Researcher: The design is a nanobody against a DUF1508 domain-containing protein from Burkholderiales.

Target sequence: MIVRFNIDPFEDGQFEYRVTHEGEDLFADAGLSGIEECIAAATDGLGRDAVAAEVAYKGIVSGTYALASLALVSAQIAEHALQTTTAIEEVSHTRDADS

Starting nanobody: QVQLQESGGGLVAAGGSLRLSCAASGNVDSIKYRGWYRQAPGKERELVASINVLGATKYADSVKGRFTISRDNAKNTVYLAMASLKPEDTAVYYCAAAKFPLLRGGRPLLDSIDYWGQGTQVTVSS

Folding the sequences together gives this model.
Amino acid sequence: MIVRFNIDPFEDGQFEYRVTHEGEDLFADAGLSGIEECIAAATDGLGRDAVAAEVAYKGIVSGTYALASLALVSAQIAEHALQTTTAIEEVSHTRDADS
Amino acid sequence: QVQLQESGGGLVAAGGSLRLSCAASGNVDSIKYRGWYRQAPGKERELVASINVLGATKYADSVKGRFTISRDNAKNTVYLAMASLKPEDTAVYYCAAAKFPLLRGGRPLLDSIDYWGQGTQVTVSS
């Protein structure tokens, strides 16, 4: 089973995640301190039936990772998720300003 | 519509073992979380052990190493194997199920639990 980690800003500089499979919600948590912490906590909720997760930040997918990578390189995955979303938002902002 | 039925409670001497069962019936395909909770007289209901739809398990610190949650998906049943029982484990044990567990600090909010069993008494004598 490949799940998706849907990570979003939450209240007061905190973050939340929802773990989904084929669009169906499986579980969620909130009040986390950052994107990496969301990845770590969501990964802790994966049992033997999950083999990988697709990571999305603010609706923008940055990659699909096996369980070993989620555990071992969570900081790099979080940084890439932030950079990917930031890059997409910069392009969208520039186009709106060029109206 | 899901119904949960606990069984396996009873009186046991300290150091003994019990195995609780929770059979689920009805629209069980919607369930994403199964758990065991307990409530002693005058205390709040607390999480004992849980298992989610992906097979991840969690335990209260007070029962780690002594209790084991497991499931049989063919029977729609979860189990709580309790070993090295202590008088402090005396409580009514409830099984619980949720369609979408909303967590805080890694534990489901009680308000996100959709279904509860009627409870089974566990009494551990000194």

How does it sit?

Modeller: Structures and binding effects here are all computed and may be mistaken. Numbering is sequential along each chain, not an antibody scheme.

The binder's CDR3 runs along a target strand, with P101 and L103 hydrogen-bonding backbone to backbone with target A28, and F100 covering target D25 through A28. In CDR2, L54 nestles among target M1, V3, L26 and L46, while its backbone pairs with the target's G47–D49 loop. Binder K32 in CDR1 forms a salt bridge with target E24, as framework R71 does with target D49.

Researcher: Each step alters the parent sequence, the best design so far. What does A56G/L103Y do?

Modeller: It is strongly disfavored by the calculation. Y103 in CDR3 adds contact with target F27 and a backbone bond to A30, but CDR2 position 56, stripped of its methyl group, only grazes target G45. Glycine may loosen that loop, though the substitutions cannot be judged separately.

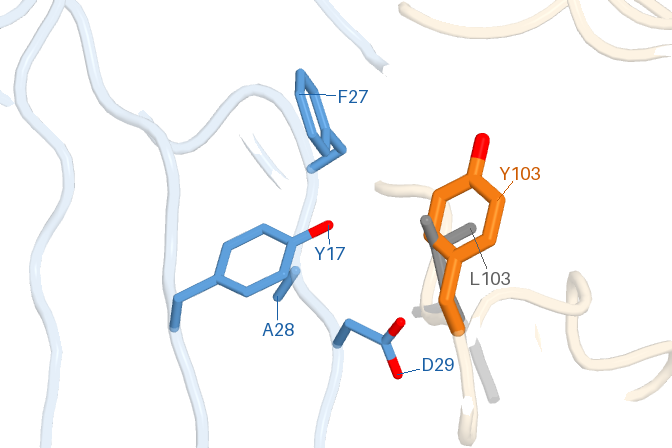
L103Y beside target F27, A28 and D29, with the old side chain gray, the new one orange and target residues blue. In every panel, a dashed line is a polar contact in that particular model; a bond that most other predictions lack is treated as absent in the text.

Researcher: And N52H/L103F?

Modeller: The modelled interface deteriorates sharply. No reliable pose emerges, so there are no new contacts to interpret. The pair replaces CDR2's N52, which hydrogen-bonds to the backbone of target G45, and enlarges residue 103; either could be responsible.

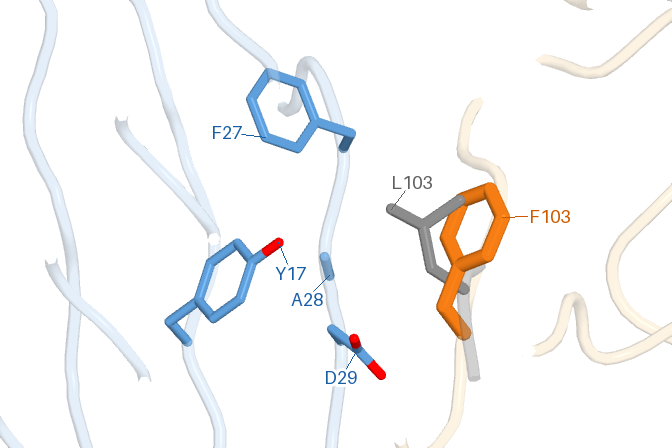
L103F with target Y17, F27, A28 and D29.

Researcher: What about V53I in CDR2?

Modeller: Predicted binding is essentially unchanged. Isoleucine rests against target L26 as valine does, so the extra carbon seems to add little. Valine stays.

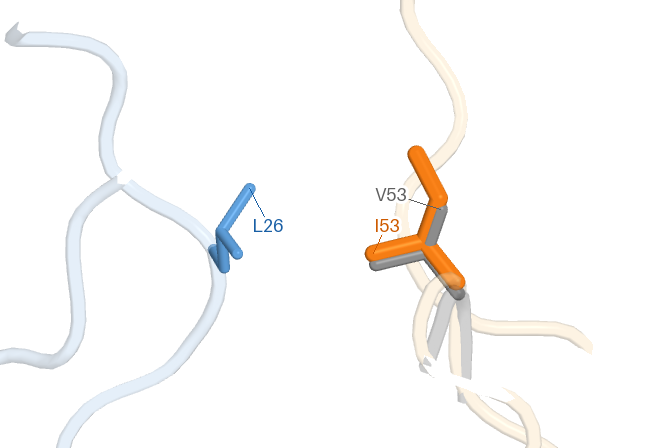
V53I beside target L26.

Researcher: Next door, L54W?

Modeller: This is a far poorer predicted binder, with no dependable pose. Tryptophan is probably too bulky for the hydrophobic niche that leucine fills between target M1, V3, L26 and L46.

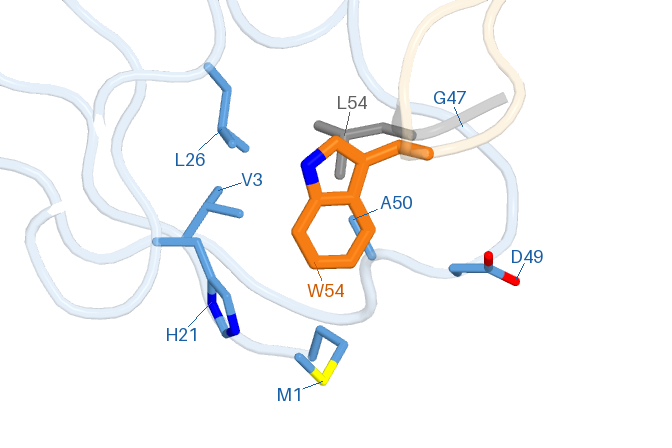
L54W among target M1, V3, L26 and the G47–A50 loop.

Researcher: How does G55E/L103I fare?

Modeller: It is expected to hurt badly. G55 brushes target G47, whereas glutamate finds no stable partner, and neighbouring L54 loses its backbone bonds to target G47 and R48. I103 trades its backbone bond with target A28 for one with A30. Both loops are disturbed, so the cause is uncertain.

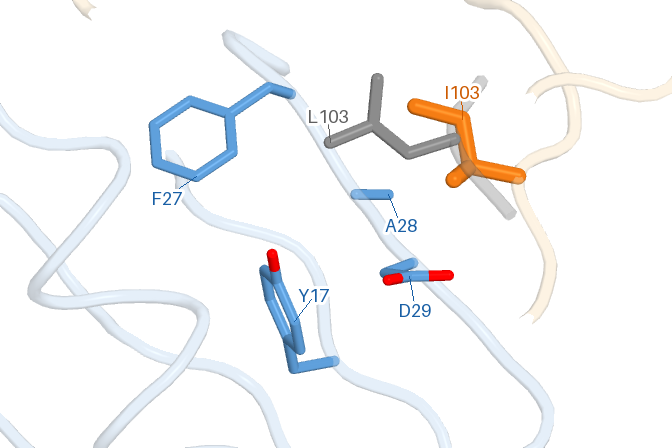
L103I with target F27, A28 and D29.

Researcher: What happens with K32N/G105R?

Modeller: The modelled interface improves, and this becomes the parent sequence. N32 replaces the salt bridge with hydrogen bonds to target E24 and the backbone of D25. In CDR3, where glycine only skimmed target D29, R105 makes hydrogen bonds along target D29, A30 and G31. That longer attachment may outweigh the lost charge pair, but either substitution could be contributing.

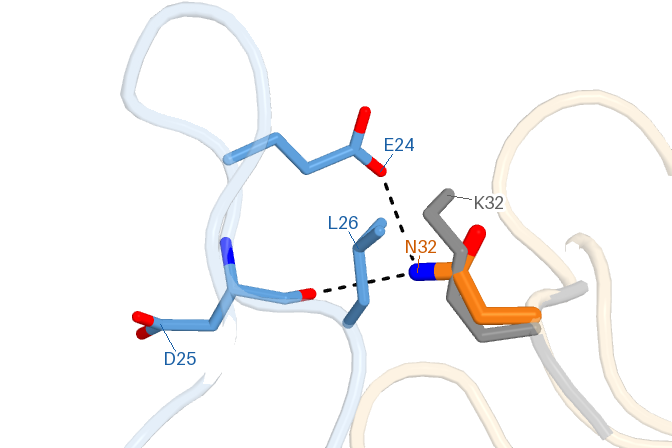
K32N beside target E24, D25 and L26.

Researcher: Then P101I?

Modeller: It is favored by the calculation and carried forward. Position 101 gives up contact with target F27, keeps its backbone bond to A28 and adds one to L26. Unlike proline, isoleucine has a backbone NH to donate, which may suit strand pairing. Binder L54 and A56 also gain contacts, although R105 loses some.

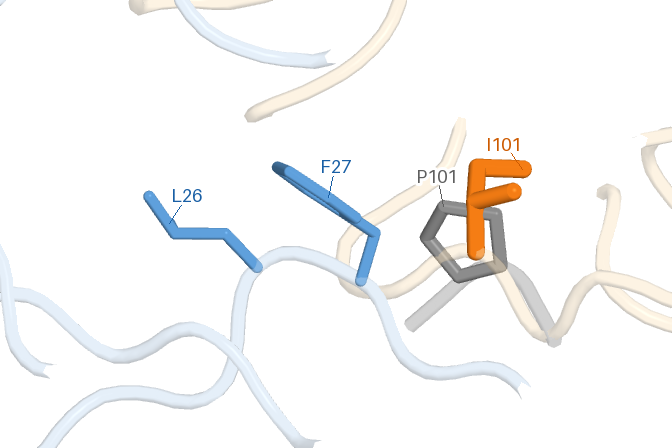
P101I with target L26 and F27.

Researcher: And L103Y/R104Y?

Modeller: The pair is predicted to boost binding and joins the parent sequence. Y103 adds a backbone bond to target A30. R104 was only grazing target D29, while Y104 bonds to it through the backbone and lies against target F10, A30 and G31, a plausible seat for an aromatic ring. Binder I101 exchanges its bond to target L26 for contact with F27. Since L103Y also appears in the first step, that loss may owe more to A56G, though the background differs.

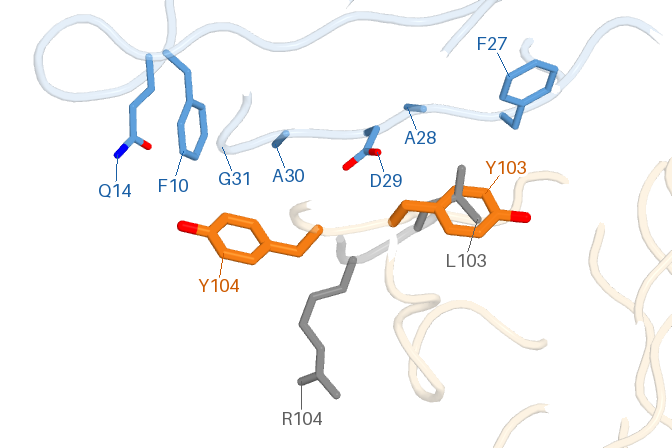
L103Y/R104Y with target F10, Q14 and F27 through G31.

Researcher: What does L54K/Y104W do?

Modeller: Predicted binding diminishes greatly. K54 loses target V3, L46 and A50, along with backbone bonds to G47 and D49, and W104 loses target F10. A charge in the hydrophobic niche is a likely liability, though both sites suffer.

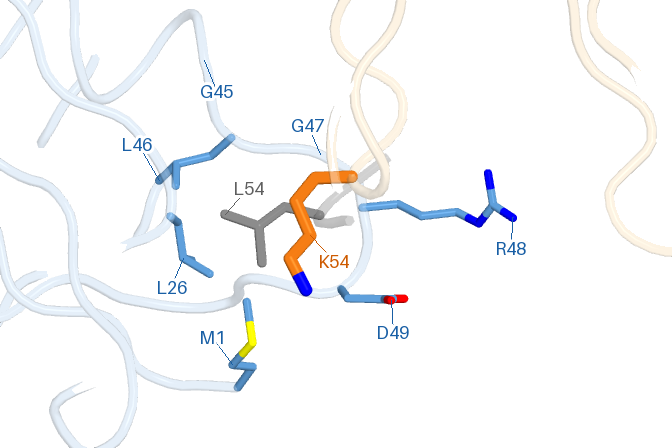
L54K with target M1, L26 and G45 through D49.

Researcher: And L54I/Y104E?

Modeller: The calculation disfavors it. I54 keeps much of the niche but loses target V3 and the backbone bond to G47. E104 hardly reaches target D29 and A30, perhaps repelled by the aspartate, and leaves target F10 uncovered.

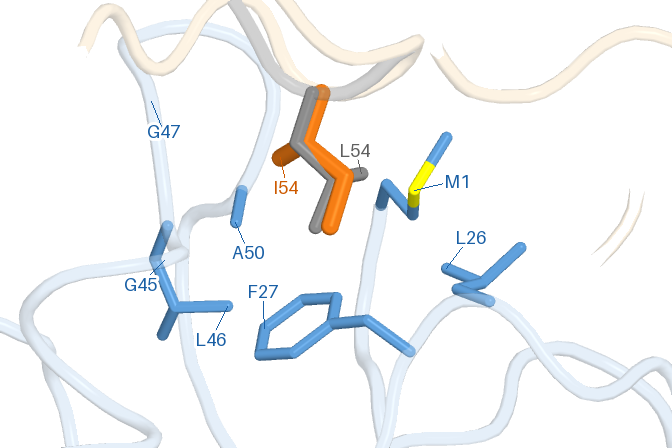
L54I among target M1, L26, L46, G47 and A50.

Researcher: What about N32A/Y104V?

Modeller: It makes a poorer predicted binder. A32 still touches target L26 but cannot hydrogen-bond to E24. V104 keeps the backbone bond to target D29 without covering F10, A30 or G31. Both smaller side chains give something up.

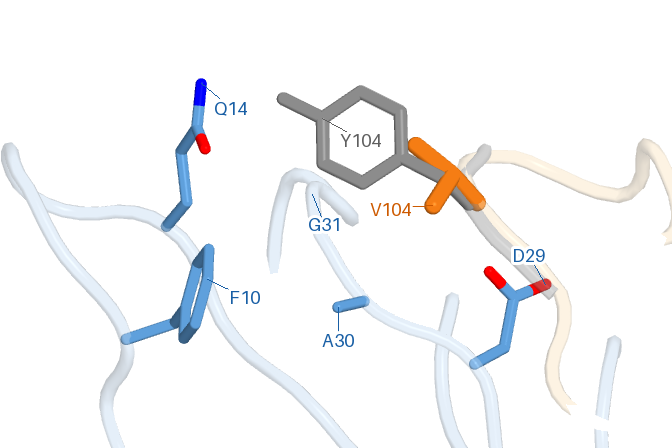
Y104V with target F10, D29, A30 and G31.

Researcher: And L54W/Y104R?

Modeller: The modelled interface deteriorates severely. R104 keeps much of tyrosine's footprint, including target F10. W54, however, loses target V3, L46 and A50 and its backbone pairing with the loop. Given its earlier result alone, tryptophan is the likelier cause.

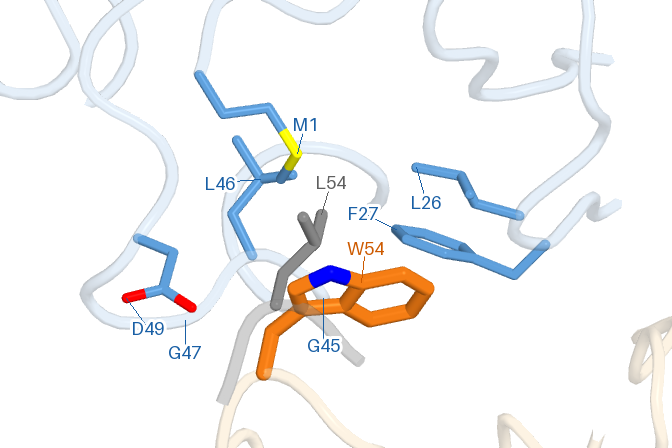
L54W with target M1, L26, F27 and G47.

Researcher: What does N52T do?

Modeller: It is expected to hurt. Threonine seems too short to reproduce asparagine's hydrogen bond to the backbone of target G45. Binder V53 also slips off target L26, and L54 loses its bond to target G47, suggesting that N52 positions CDR2.

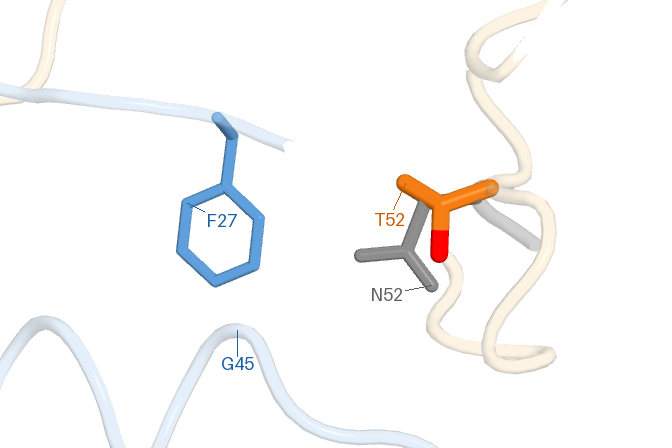
N52T near target F27 and G45.

Researcher: How about I101V/R105G?

Modeller: The calculation disfavors it heavily. V101 no longer reaches target F27. G105 keeps the backbone bonds to target D29 and A30 but loses arginine's hold on G31, and glycine may make CDR3 floppier.

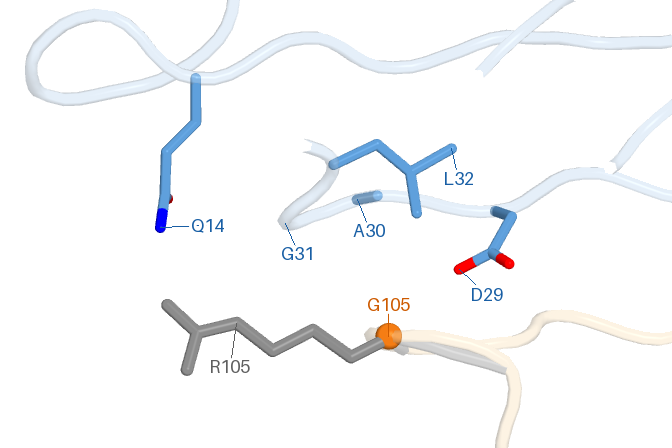
R105G with target D29, A30, G31 and L32.

Researcher: And I101P/R105G?

Modeller: This is also predicted to diminish binding, though less drastically. The hold on target G31 disappears again, but proline stays against target F27. That contact or proline's rigidity may explain its edge over valine.

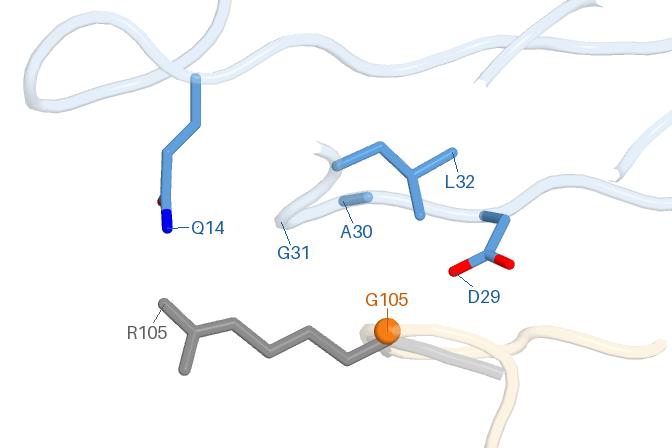
R105G alongside target Q14 and D29 through L32.

Researcher: What happens with F100R/I101A?

Modeller: The modelled interface deteriorates. R100 gains a salt bridge with target D25 but abandons R18, F27 and A28. A101 adds a backbone bond to target L26 while losing F27. The new polar bonds apparently do not repay the lost packing.

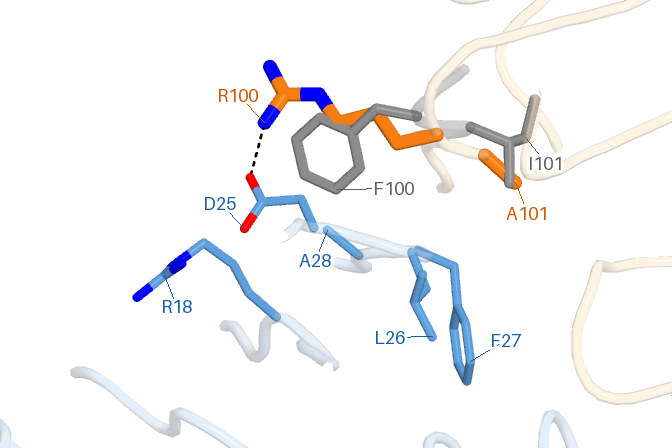
F100R/I101A with target R18 and D25 through A28.

Researcher: And V53T/Y103V?

Modeller: It is a much poorer predicted binder. Polar T53 scarcely meets target L26, and neighbouring L54 loses target V3 and its bond to D49. V103 keeps its backbone bonds but no longer rests against target A28. The cost could come from either loop.

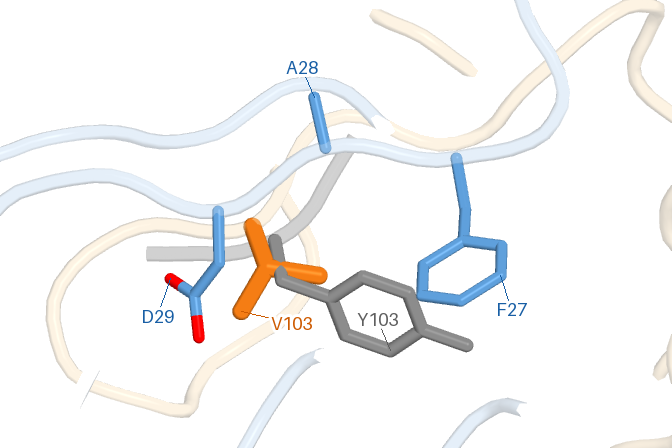
Y103V beside target F27, A28 and D29.

Researcher: What about F100M?

Modeller: The calculation sees little difference, so phenylalanine stays. Methionine touches target R18, D25 and F27 but not L26 or A28, while binder Y103 shifts from target A28 to F27. A large nonpolar side chain seems sufficient here, even without a ring.

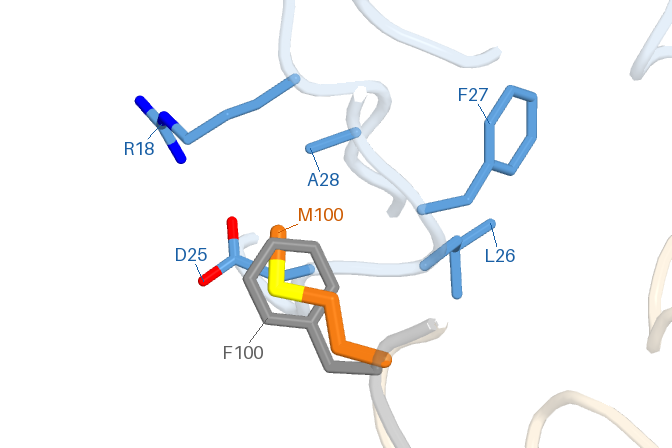
F100M with target R18 and D25 through A28.

Researcher: And G55D/A56P?

Modeller: It is expected to hurt a great deal. D55 only brushes target R48, and P56 swaps contact with target L46 for G47. Binder L54 loses target V3 and its backbone bonds to R48 and D49. Replacing flexible glycine and adding rigid proline probably reshapes CDR2.

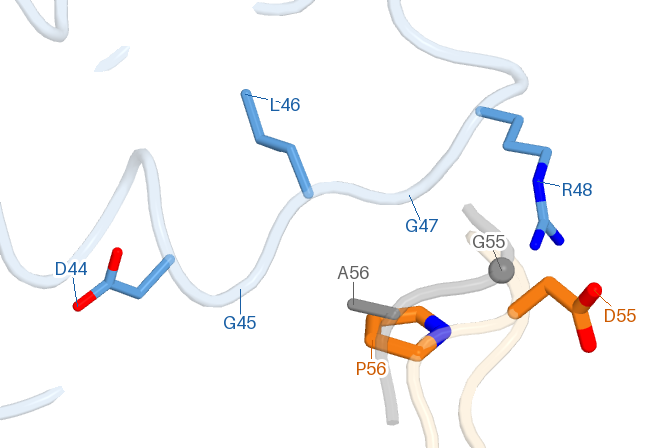
G55D/A56P along target D44 through R48.

Researcher: Which design comes out best overall?

Modeller: The one carrying K32N/P101I/L103Y/R104Y/G105R. It is a far better predicted binder than the start, and its interface is modelled with confidence.

Final sequence: QVQLQESGGGLVAAGGSLRLSCAASGNVDSINYRGWYRQAPGKERELVASINVLGATKYADSVKGRFTISRDNAKNTVYLAMASLKPEDTAVYYCAAAKFILYYRGRPLLDSIDYWGQGTQVTVSS

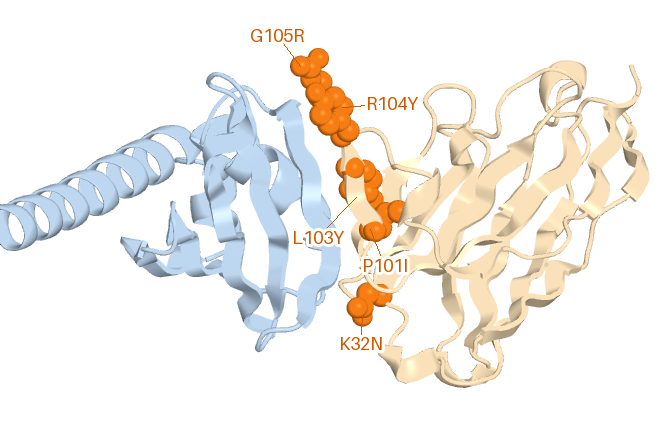
The whole final complex, with the target pale blue, the binder pale orange and side chains that differ from the start as orange spheres.

Researcher: So what does this target want from a binder?

Modeller: The predictions favor a CDR2 that keeps its fit: N52 bonding to target G45, valine or isoleucine at 53 against target L26, and L54 filling the hydrophobic niche while its backbone pairs with the target's G47–D49 loop. G55 and A56 appear to support that shape. Outside the loop, binder N32 bonds to target E24 and R71 pairs with target D49.

In CDR3, they favor backbone pairing along target A28 to A30, with phenylalanine or methionine at 100, isoleucine at 101, tyrosines at 103 and 104, and arginine at 105. Y104 covers target F10, and R105 reaches target G31.

The calculation argues most directly against tryptophan at 54 and threonine at 52. With less certainty, because the substitutions come in pairs, it also argues against charge at 54 or 55, glycine or proline at 56, small side chains at 103 to 105, an acid at 104, and trading nonpolar coverage at 100 for a salt bridge.